# Editing a nanobody against bleomycin resistance protein

The surface of bacterial bleomycin resistance protein covered by this nanobody was built mainly from two helical stretches. Their alanines, glycines and isoleucines formed a largely nonpolar patch, with charged residues nearby.

Target sequence: MGSSPVCTITFGRVAPCLPVRDIRAAFAFYSGILGFQKVFENGDPVGFMVLKKDAAEIHLSQNRAHVATTVNVFHMFVSDIDAFHEICEAAGVRIIKALKDKDYGQRAFVLADPDGNRIDVGERRPA

Starting nanobody: QVQLVESGGGMVQPGGSLRLSCAASGFTISDDLMAWVRRAPGKGPEWVSTIFQIGAYKYYADSVKGRFTISRDNAKNTLYLQMNSLKPEDTALYYCARILIINGPSSRPALIYWGQGTQVTVSS

Folding the sequences together gives this model.
């Protein structure tokens, strides 16, 4: 063995960065409906935010030219997915895929934010 | 103690207008997410409009955009839905909803409070 290790490189959590056309309206959605808290913002006018709720972290990036795709941008676990889904419906959140039990031990649905970013939401179920 | 009381419904001809009111008590209406949801005969609930506590942003179902306007009067603690250019498809029982998002520890459930509803009937 001819080399000395310098350090062990470990990876931490990954935080999705979501393009949004109006960052203030997006913040109202993620905070006012989904319950995220803003822990950082940058820019004048503001063009970037870091939002957290419990273990979840997402970033918002202002992009007025954003065009959403049909690909889910991330998956997120929640507790009590039925209550969360009911809140989403009452608040007018667009549901892309209906809430269903999945074969692989999850109950899940897909929602879209106001910019069309698709979020796969699941809750683990005992098999 | 929390109460939501809808009023302002009635019968109207197609093309007419109505303004629904939701008088709130037991909480401050501007602190929470507020919505209108309707239930047509033989159908499940359909979201109509939401007004956010943050920034007072307003969102509408596609079926009502350009015809309906959600608003609130914080001094009167009252939510409104102005409905213009009404269609027979708007016939429904309209409910006011308070949606409480609990931003603390995840052990607390989210809560939805409903009013009794006010009937809107659009017929020629």
């Amino acid at each position: 063995m001819g080399s000395s290790p310098v350090c062990t490189i470990t990876f931490g959590r990954v935080a999705p960065c979501l393009p949004v056309r109006d960052i203030r309206a997006a913040f109202a959605f993620y905070s006012g409906i989904l319950g995220f808290q803003k822990v950082f913002e940058n820019g004048d006018p503001v063009g970037f935010m870091v939002l957290k709720k419990d273990a979840a972290e997402i970033h918002l990036s202002q992009n007025r030219a954003h065009v959403a795709t049909t690909v889910n941008v991330f998956h997120m676990f929640v507790s009590d997915i039925d209550a969360f889904h009911e809140i989403c419906e009452a608040a007018g959140v667009r549901i892309i895929k209906a809430l269903k039990d999945k074969d692989y031990g999850q109950r899940a649905f897909v929602l879209a934010d106001p910019d069309g970013n698709r979020i796969d939401v699941g809750e683990r179920r005992p098999a | 103690q929390v109460q939501l009381v809808e009023s302002g419904g009635g019968m109207v001809q197609p093309g007419g207008s109505l303004r629904l009111s939701c008088a709130a008590s037991g909480f401050t209406i501007s602190d929470d997410l507020m919505a209108w949801v309707r239930r047509a005969p033989g159908k499940g609930p359909e979201w109509v409009s939401t007004i956010f506590q943050i920034g007072a942003y307003k969102y509408y179902a596609d079926s009502v955009k350009g015809r309906f306007t959600i608003s609130r009067d914080n001094a009167k603690n009252t939510l409104y839905l102005q409905m213009n250019s009404l269609k027979p498809e708007d016939t429904a029982l309209y409910y006011c909803a308070r949606i409480l998002i609990i931003n603390g520890p995840s052990s607390r459930p989210a809560l939805i409070y409903w009013g009794q509803g006010t009937q809107v009937t659009v017929s020629s």

Residues are numbered sequentially along each chain, not by an antibody scheme. At the start, the binder's CDR2 loop lay along target residues R24 to I33, while CDR3 and framework residue W47 covered the target's E86 to G92.

All structures and binding outcomes here were computed, not measured. Each step edited the best design so far, called the parent.

## Step 1: I99L

With I99L, the binder was predicted to rank far below the parent. In CDR3, I99 had rested against target I87, A90 and A91, whereas the variant could not be placed reliably. Leucine is as large as isoleucine but branches farther from the backbone, so shape probably mattered here. The edit was dropped.

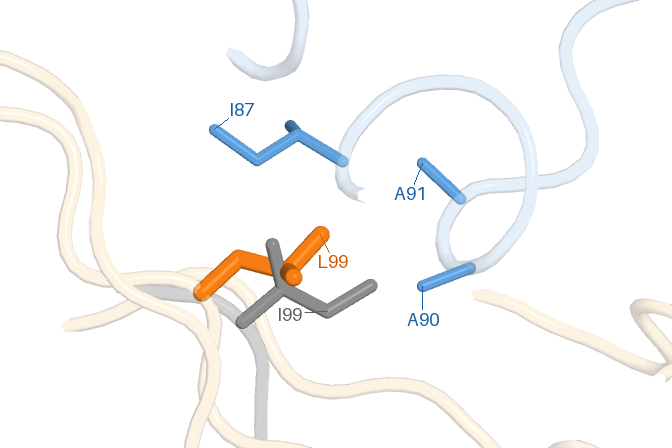
I99L beside target I87, A90 and A91, with the old side chain gray, the new one orange and target residues blue. The close-ups each come from a single predicted structure, whose polar contacts are dashed; the text follows the consensus of the predictions, so the two can differ.

## Step 2: A110N + L111R

For A110N + L111R, modelling indicated improved binding. CDR3 position 110 touched target I87 before and after, and position 111 made no lasting contact in either form. Binder W114 newly reached target A90. The more polar pair may have resettled the loop, though neither edit could be credited alone. Both were carried forward.

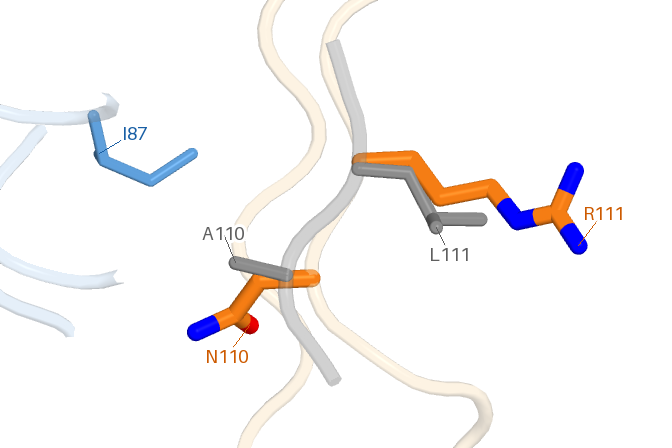
A110N + L111R, shown with target I87.

## Step 3: F52P

Under F52P, the computed affinity hardly moved. In CDR2, F52 had covered target A28, F29 and I33, while proline met only target G32. Binder Q53 added contacts with that glycine, including a hydrogen bond between backbones, but binder I54 lost target A28. These changes may have offset each other, and the parent stayed.

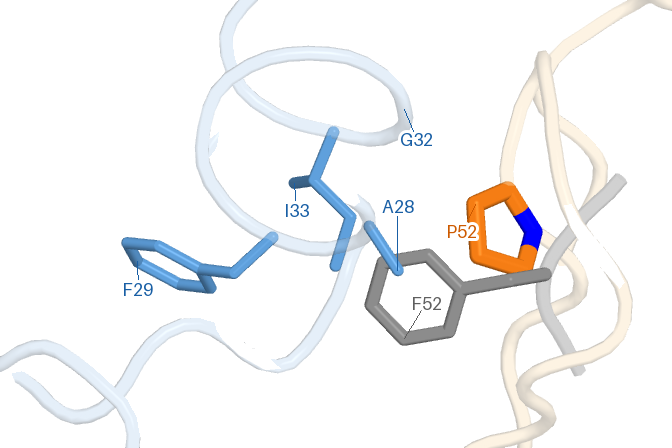
F52P with target A28, F29, G32 and I33.

## Step 4: F52L

The F52L variant was predicted to bind more strongly than the parent. Leucine kept target A28 and I33 while giving up F29. Elsewhere, the backbone of binder I102 gained a hydrogen bond to target K53, and contacts with target R24 and P114 lapsed. A medium aliphatic side chain seemed to suit this helix, preserving packing that proline had lost. F52L joined the parent.

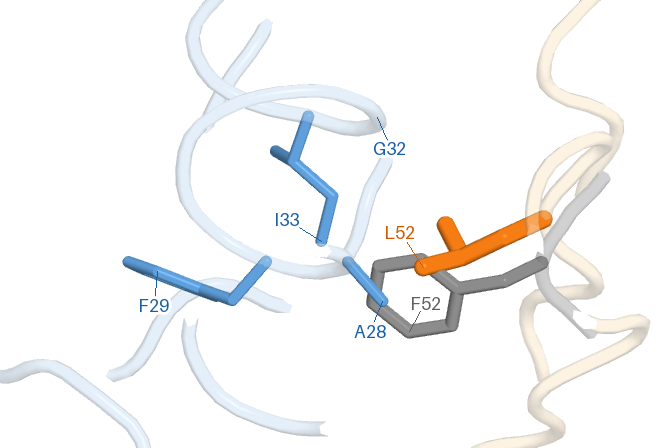
F52L with target A28, F29, G32 and I33.

## Step 5: L33Y

The L33Y variant was predicted to be a far weaker binder than the parent. The binder's L33, in CDR1, had leaned on the target's I33. With tyrosine, no dependable binding arrangement emerged, perhaps because the bulky ring and its hydroxyl did not fit this nonpolar spot. Leucine was retained.

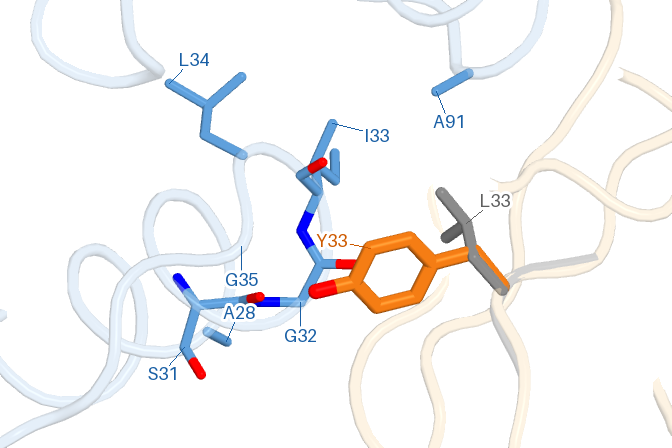
L33Y laid onto the parent's pose, with target A28, S31, G32, I33, L34, G35 and A91.

## Step 6: I99L + I101L

With I99L + I101L, the binder's modelled grip worsened. In CDR3, L99 held target A90 and A91 but lost I87. Binder I101 had only grazed target I33, L34 and G35, whereas L101 settled against target L34 and K53. Binder N103 switched its hydrogen bond from target G35 to K53. The setback was smaller than with I99L alone, suggesting partial compensation, but neither edit was kept.

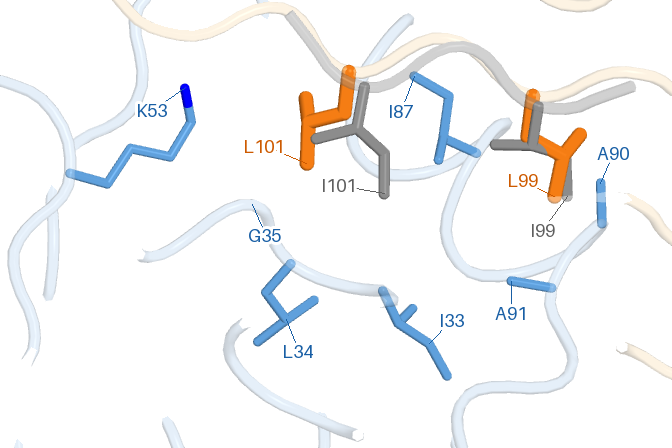
I99L + I101L with target I33, L34, G35, K53, I87, A90 and A91.

## Step 7: I112E

With I112E, the binder likely ranked far below the parent in predicted binding. CDR3 residue I112 had lain against target E86 and I87, and the variant found no convincing placement. Glutamate would put a negative charge beside the target's acidic E86 while removing nonpolar surface, a plausible double penalty. The edit was discarded.

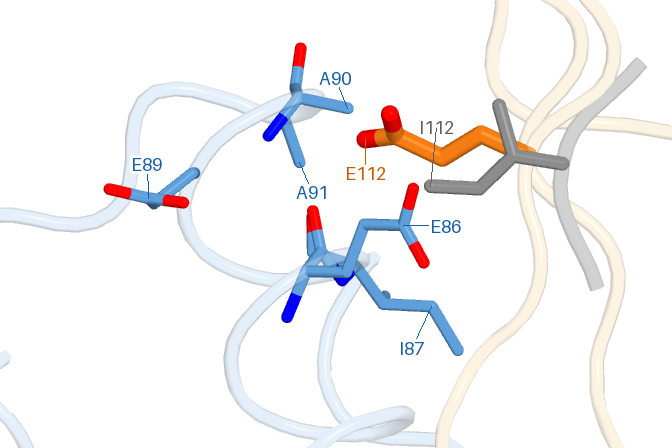
I112E laid onto the parent's pose, with target E86, I87, E89, A90 and A91.

## Step 8: I112H

For I112H, the prediction was severely impaired binding. Histidine merely brushed target E86 and lost I87. Binder W114 also left target A90, and binder N103 lost its hydrogen bond to target G35. Since histidine is usually neutral, charge repulsion alone seemed unable to explain this position's sensitivity. Isoleucine stayed.

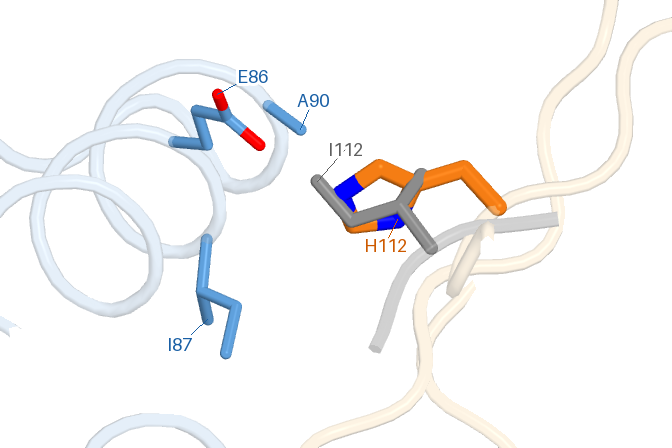
I112H with target E86, I87 and A90.

## Step 9: Y57V

Under Y57V, the expected affinity stayed about level. The CDR2 tyrosine had spanned target A25 and A28, and the shorter valine reached only A28. Binder I54 lost target S31, while binder L52 and Y59 picked up target G32 and I33, respectively. The ring appeared dispensable in this parent, but without a gain the edit was not adopted.

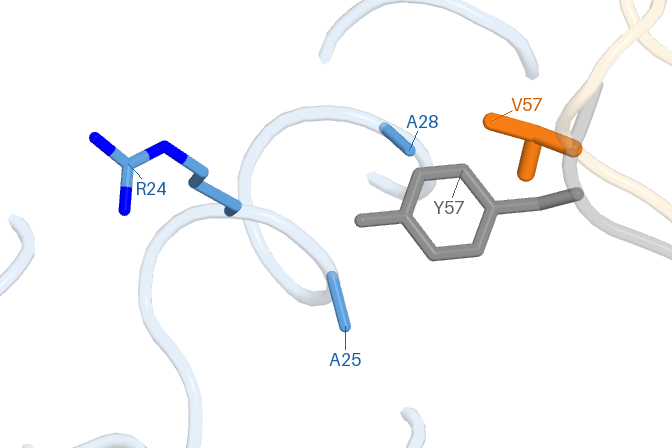
Y57V with target R24, A25 and A28.

## Step 10: A56D

The A56D variant was predicted to bind far more strongly. Neither alanine nor aspartate at this CDR2 position touched the target consistently, so direct contacts did not explain the result.

Elsewhere, binder Y57 regained target R24, binder I101 met target G32, and binder N103 moved its hydrogen bond from the backbone of target G35 to that of S31. Binder I99 lost target I87. Longer-range attraction to the target's positive R24, or a change in loop shape, might have contributed. A56D entered the parent.

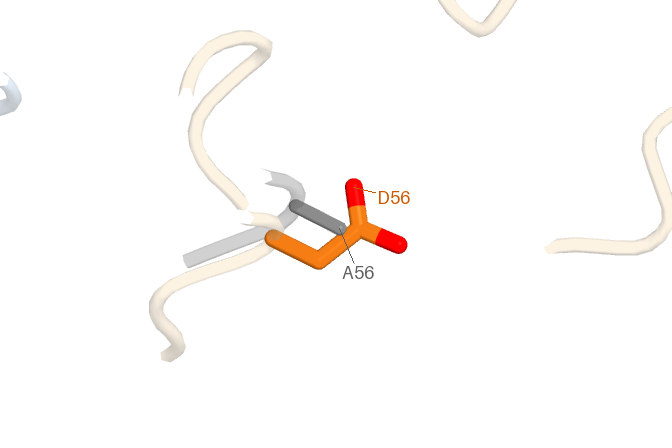
A56D, with no target residue near enough to be drawn.

## Step 11: L33G + L52Q

The L33G + L52Q variant was, by computation, a much weaker binder than the parent. Both leucines had pressed on target I33, with L52 also covering target A28, and the variant had no reliable pose. Glycine removes a side chain and glutamine introduces a polar one, so either could have undone this nonpolar cluster. Both edits were dropped.

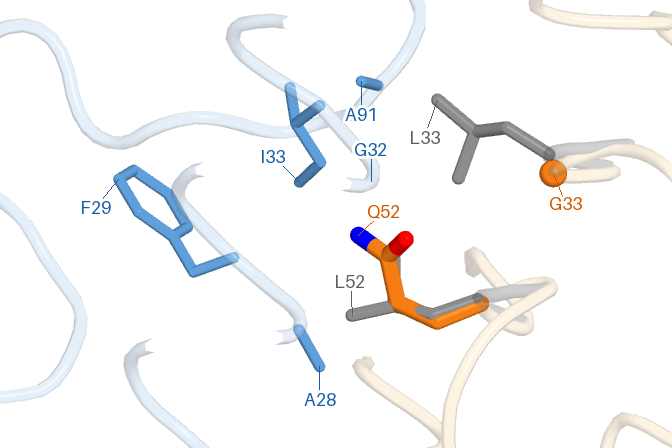
L33G + L52Q laid onto the parent's pose, with target A28, F29, G32, I33 and A91.

## Step 12: I54M + S106D

With I54M + S106D, the binder was expected to grip less well. In CDR2, I54 had contacted target F27, A28 and S31. In CDR3, S106 had hydrogen-bonded to target K53 and D54. Neither replacement held a steady contact. Flexible methionine may have fitted the helix poorly, and aspartate may have been repelled by target D54, but their effects could not be separated. The parent was unchanged.

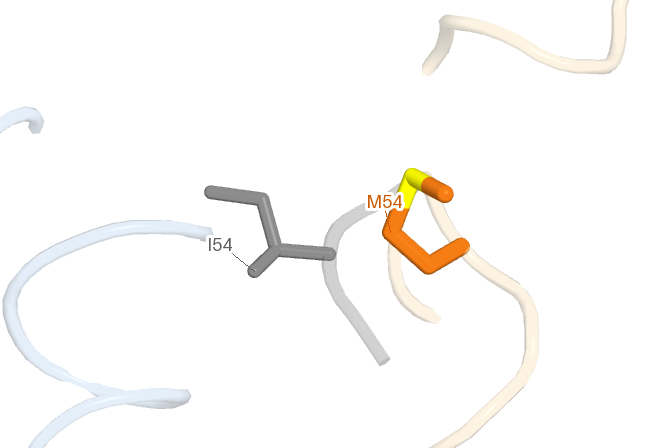
I54M, with the old binder laid onto the new pose and no target residue close enough to be drawn.

## Step 13: G104N + N110A

With G104N + N110A, predicted binding fell far below the parent's. Binder G104 had used its backbone to hydrogen-bond with target G35 and K53, whereas asparagine only skimmed target Q37. Restoring binder A110 loosened contact with target I87, and binder N103 lost hydrogen bonds to target S31 and F36. Glycine may have permitted a close CDR3 approach, though the reversion could also have hurt. Neither edit was kept.

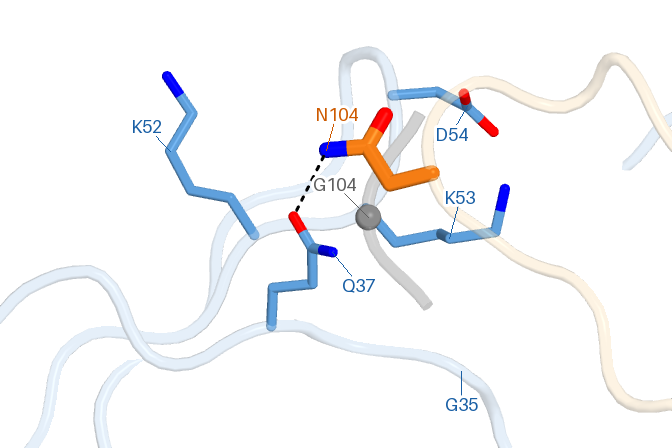
G104N with target G35, Q37, K52, K53 and D54.

## Step 14: I112F

For I112F, modelling pointed to greatly impaired binding. Phenylalanine kept target E86 and I87 and added A90, yet binder I101 lost target G32 and binder N103 lost its hydrogen bonds to target S31. The ring may have displaced the rest of CDR3. Together with glutamate and histidine, it suggested that this position needed isoleucine's compact shape as well as its nonpolar character. The edit was rejected.

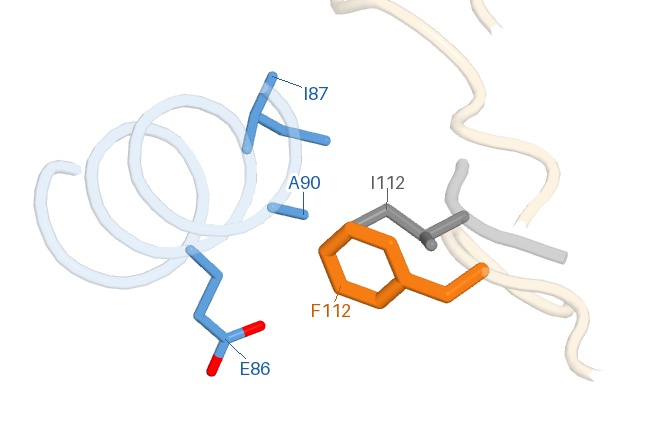
I112F with target E86, I87 and A90.

## Step 15: I54F

Under I54F, the predicted affinity moved downward. The ring retained target A28 and S31 but exchanged F27 for G32. Nearby, binder Y57 lost target R24 and its hydrogen bond to the backbone of target A25. Gains elsewhere, including a hydrogen bond from binder W47 to target A91, apparently did not compensate. The extra bulk may have shifted CDR2, and isoleucine was retained.

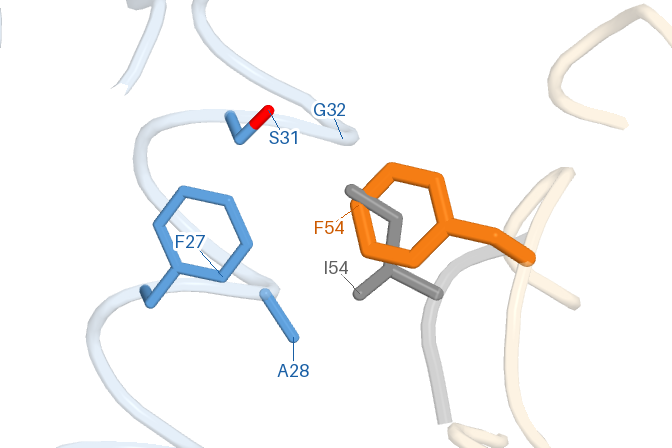
I54F with target F27, A28, S31 and G32.

## The resulting design: F52L + A56D + A110N + L111R

The best design was the parent formed in step 10. It had a confidently modelled interface and was predicted to bind far better than the starting nanobody.

Final sequence: QVQLVESGGGMVQPGGSLRLSCAASGFTISDDLMAWVRRAPGKGPEWVSTILQIGDYKYYADSVKGRFTISRDNAKNTLYLQMNSLKPEDTALYYCARILIINGPSSRPNRIYWGQGTQVTVSS

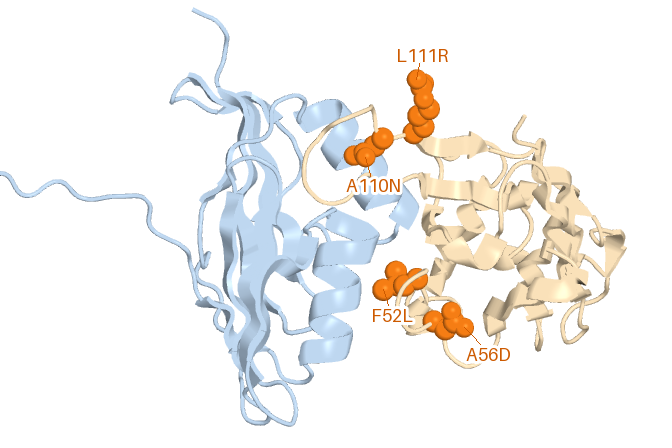
The whole final complex, with the target pale blue, the binder pale orange and side chains that differ from the start as orange spheres.

## What this target wanted from a binder

The predictions favored branched, nonpolar side chains against the helices. Binder L33, L52 and I101 gathered around target I33, and binder I54 covered target F27, A28 and S31. Binder I99 sat on target A90 and A91, and binder I112 on target E86 and I87.

Beside this core, they favored a small, polar CDR3 tip, with N103, G104 and S106 hydrogen-bonding to target S31, G35, F36, K53 and D54. The gains came from leucine at binder position 52, aspartate at 56 despite its lack of steady contact, and N110 with R111 as a pair.

The predictions argued against aromatic rings at binder positions 33, 54 and 112, negative charge at 112, and even leucine at 99. Paired edits that stripped the leucines from target I33, or included enlarging binder G104 or S106, also fared poorly.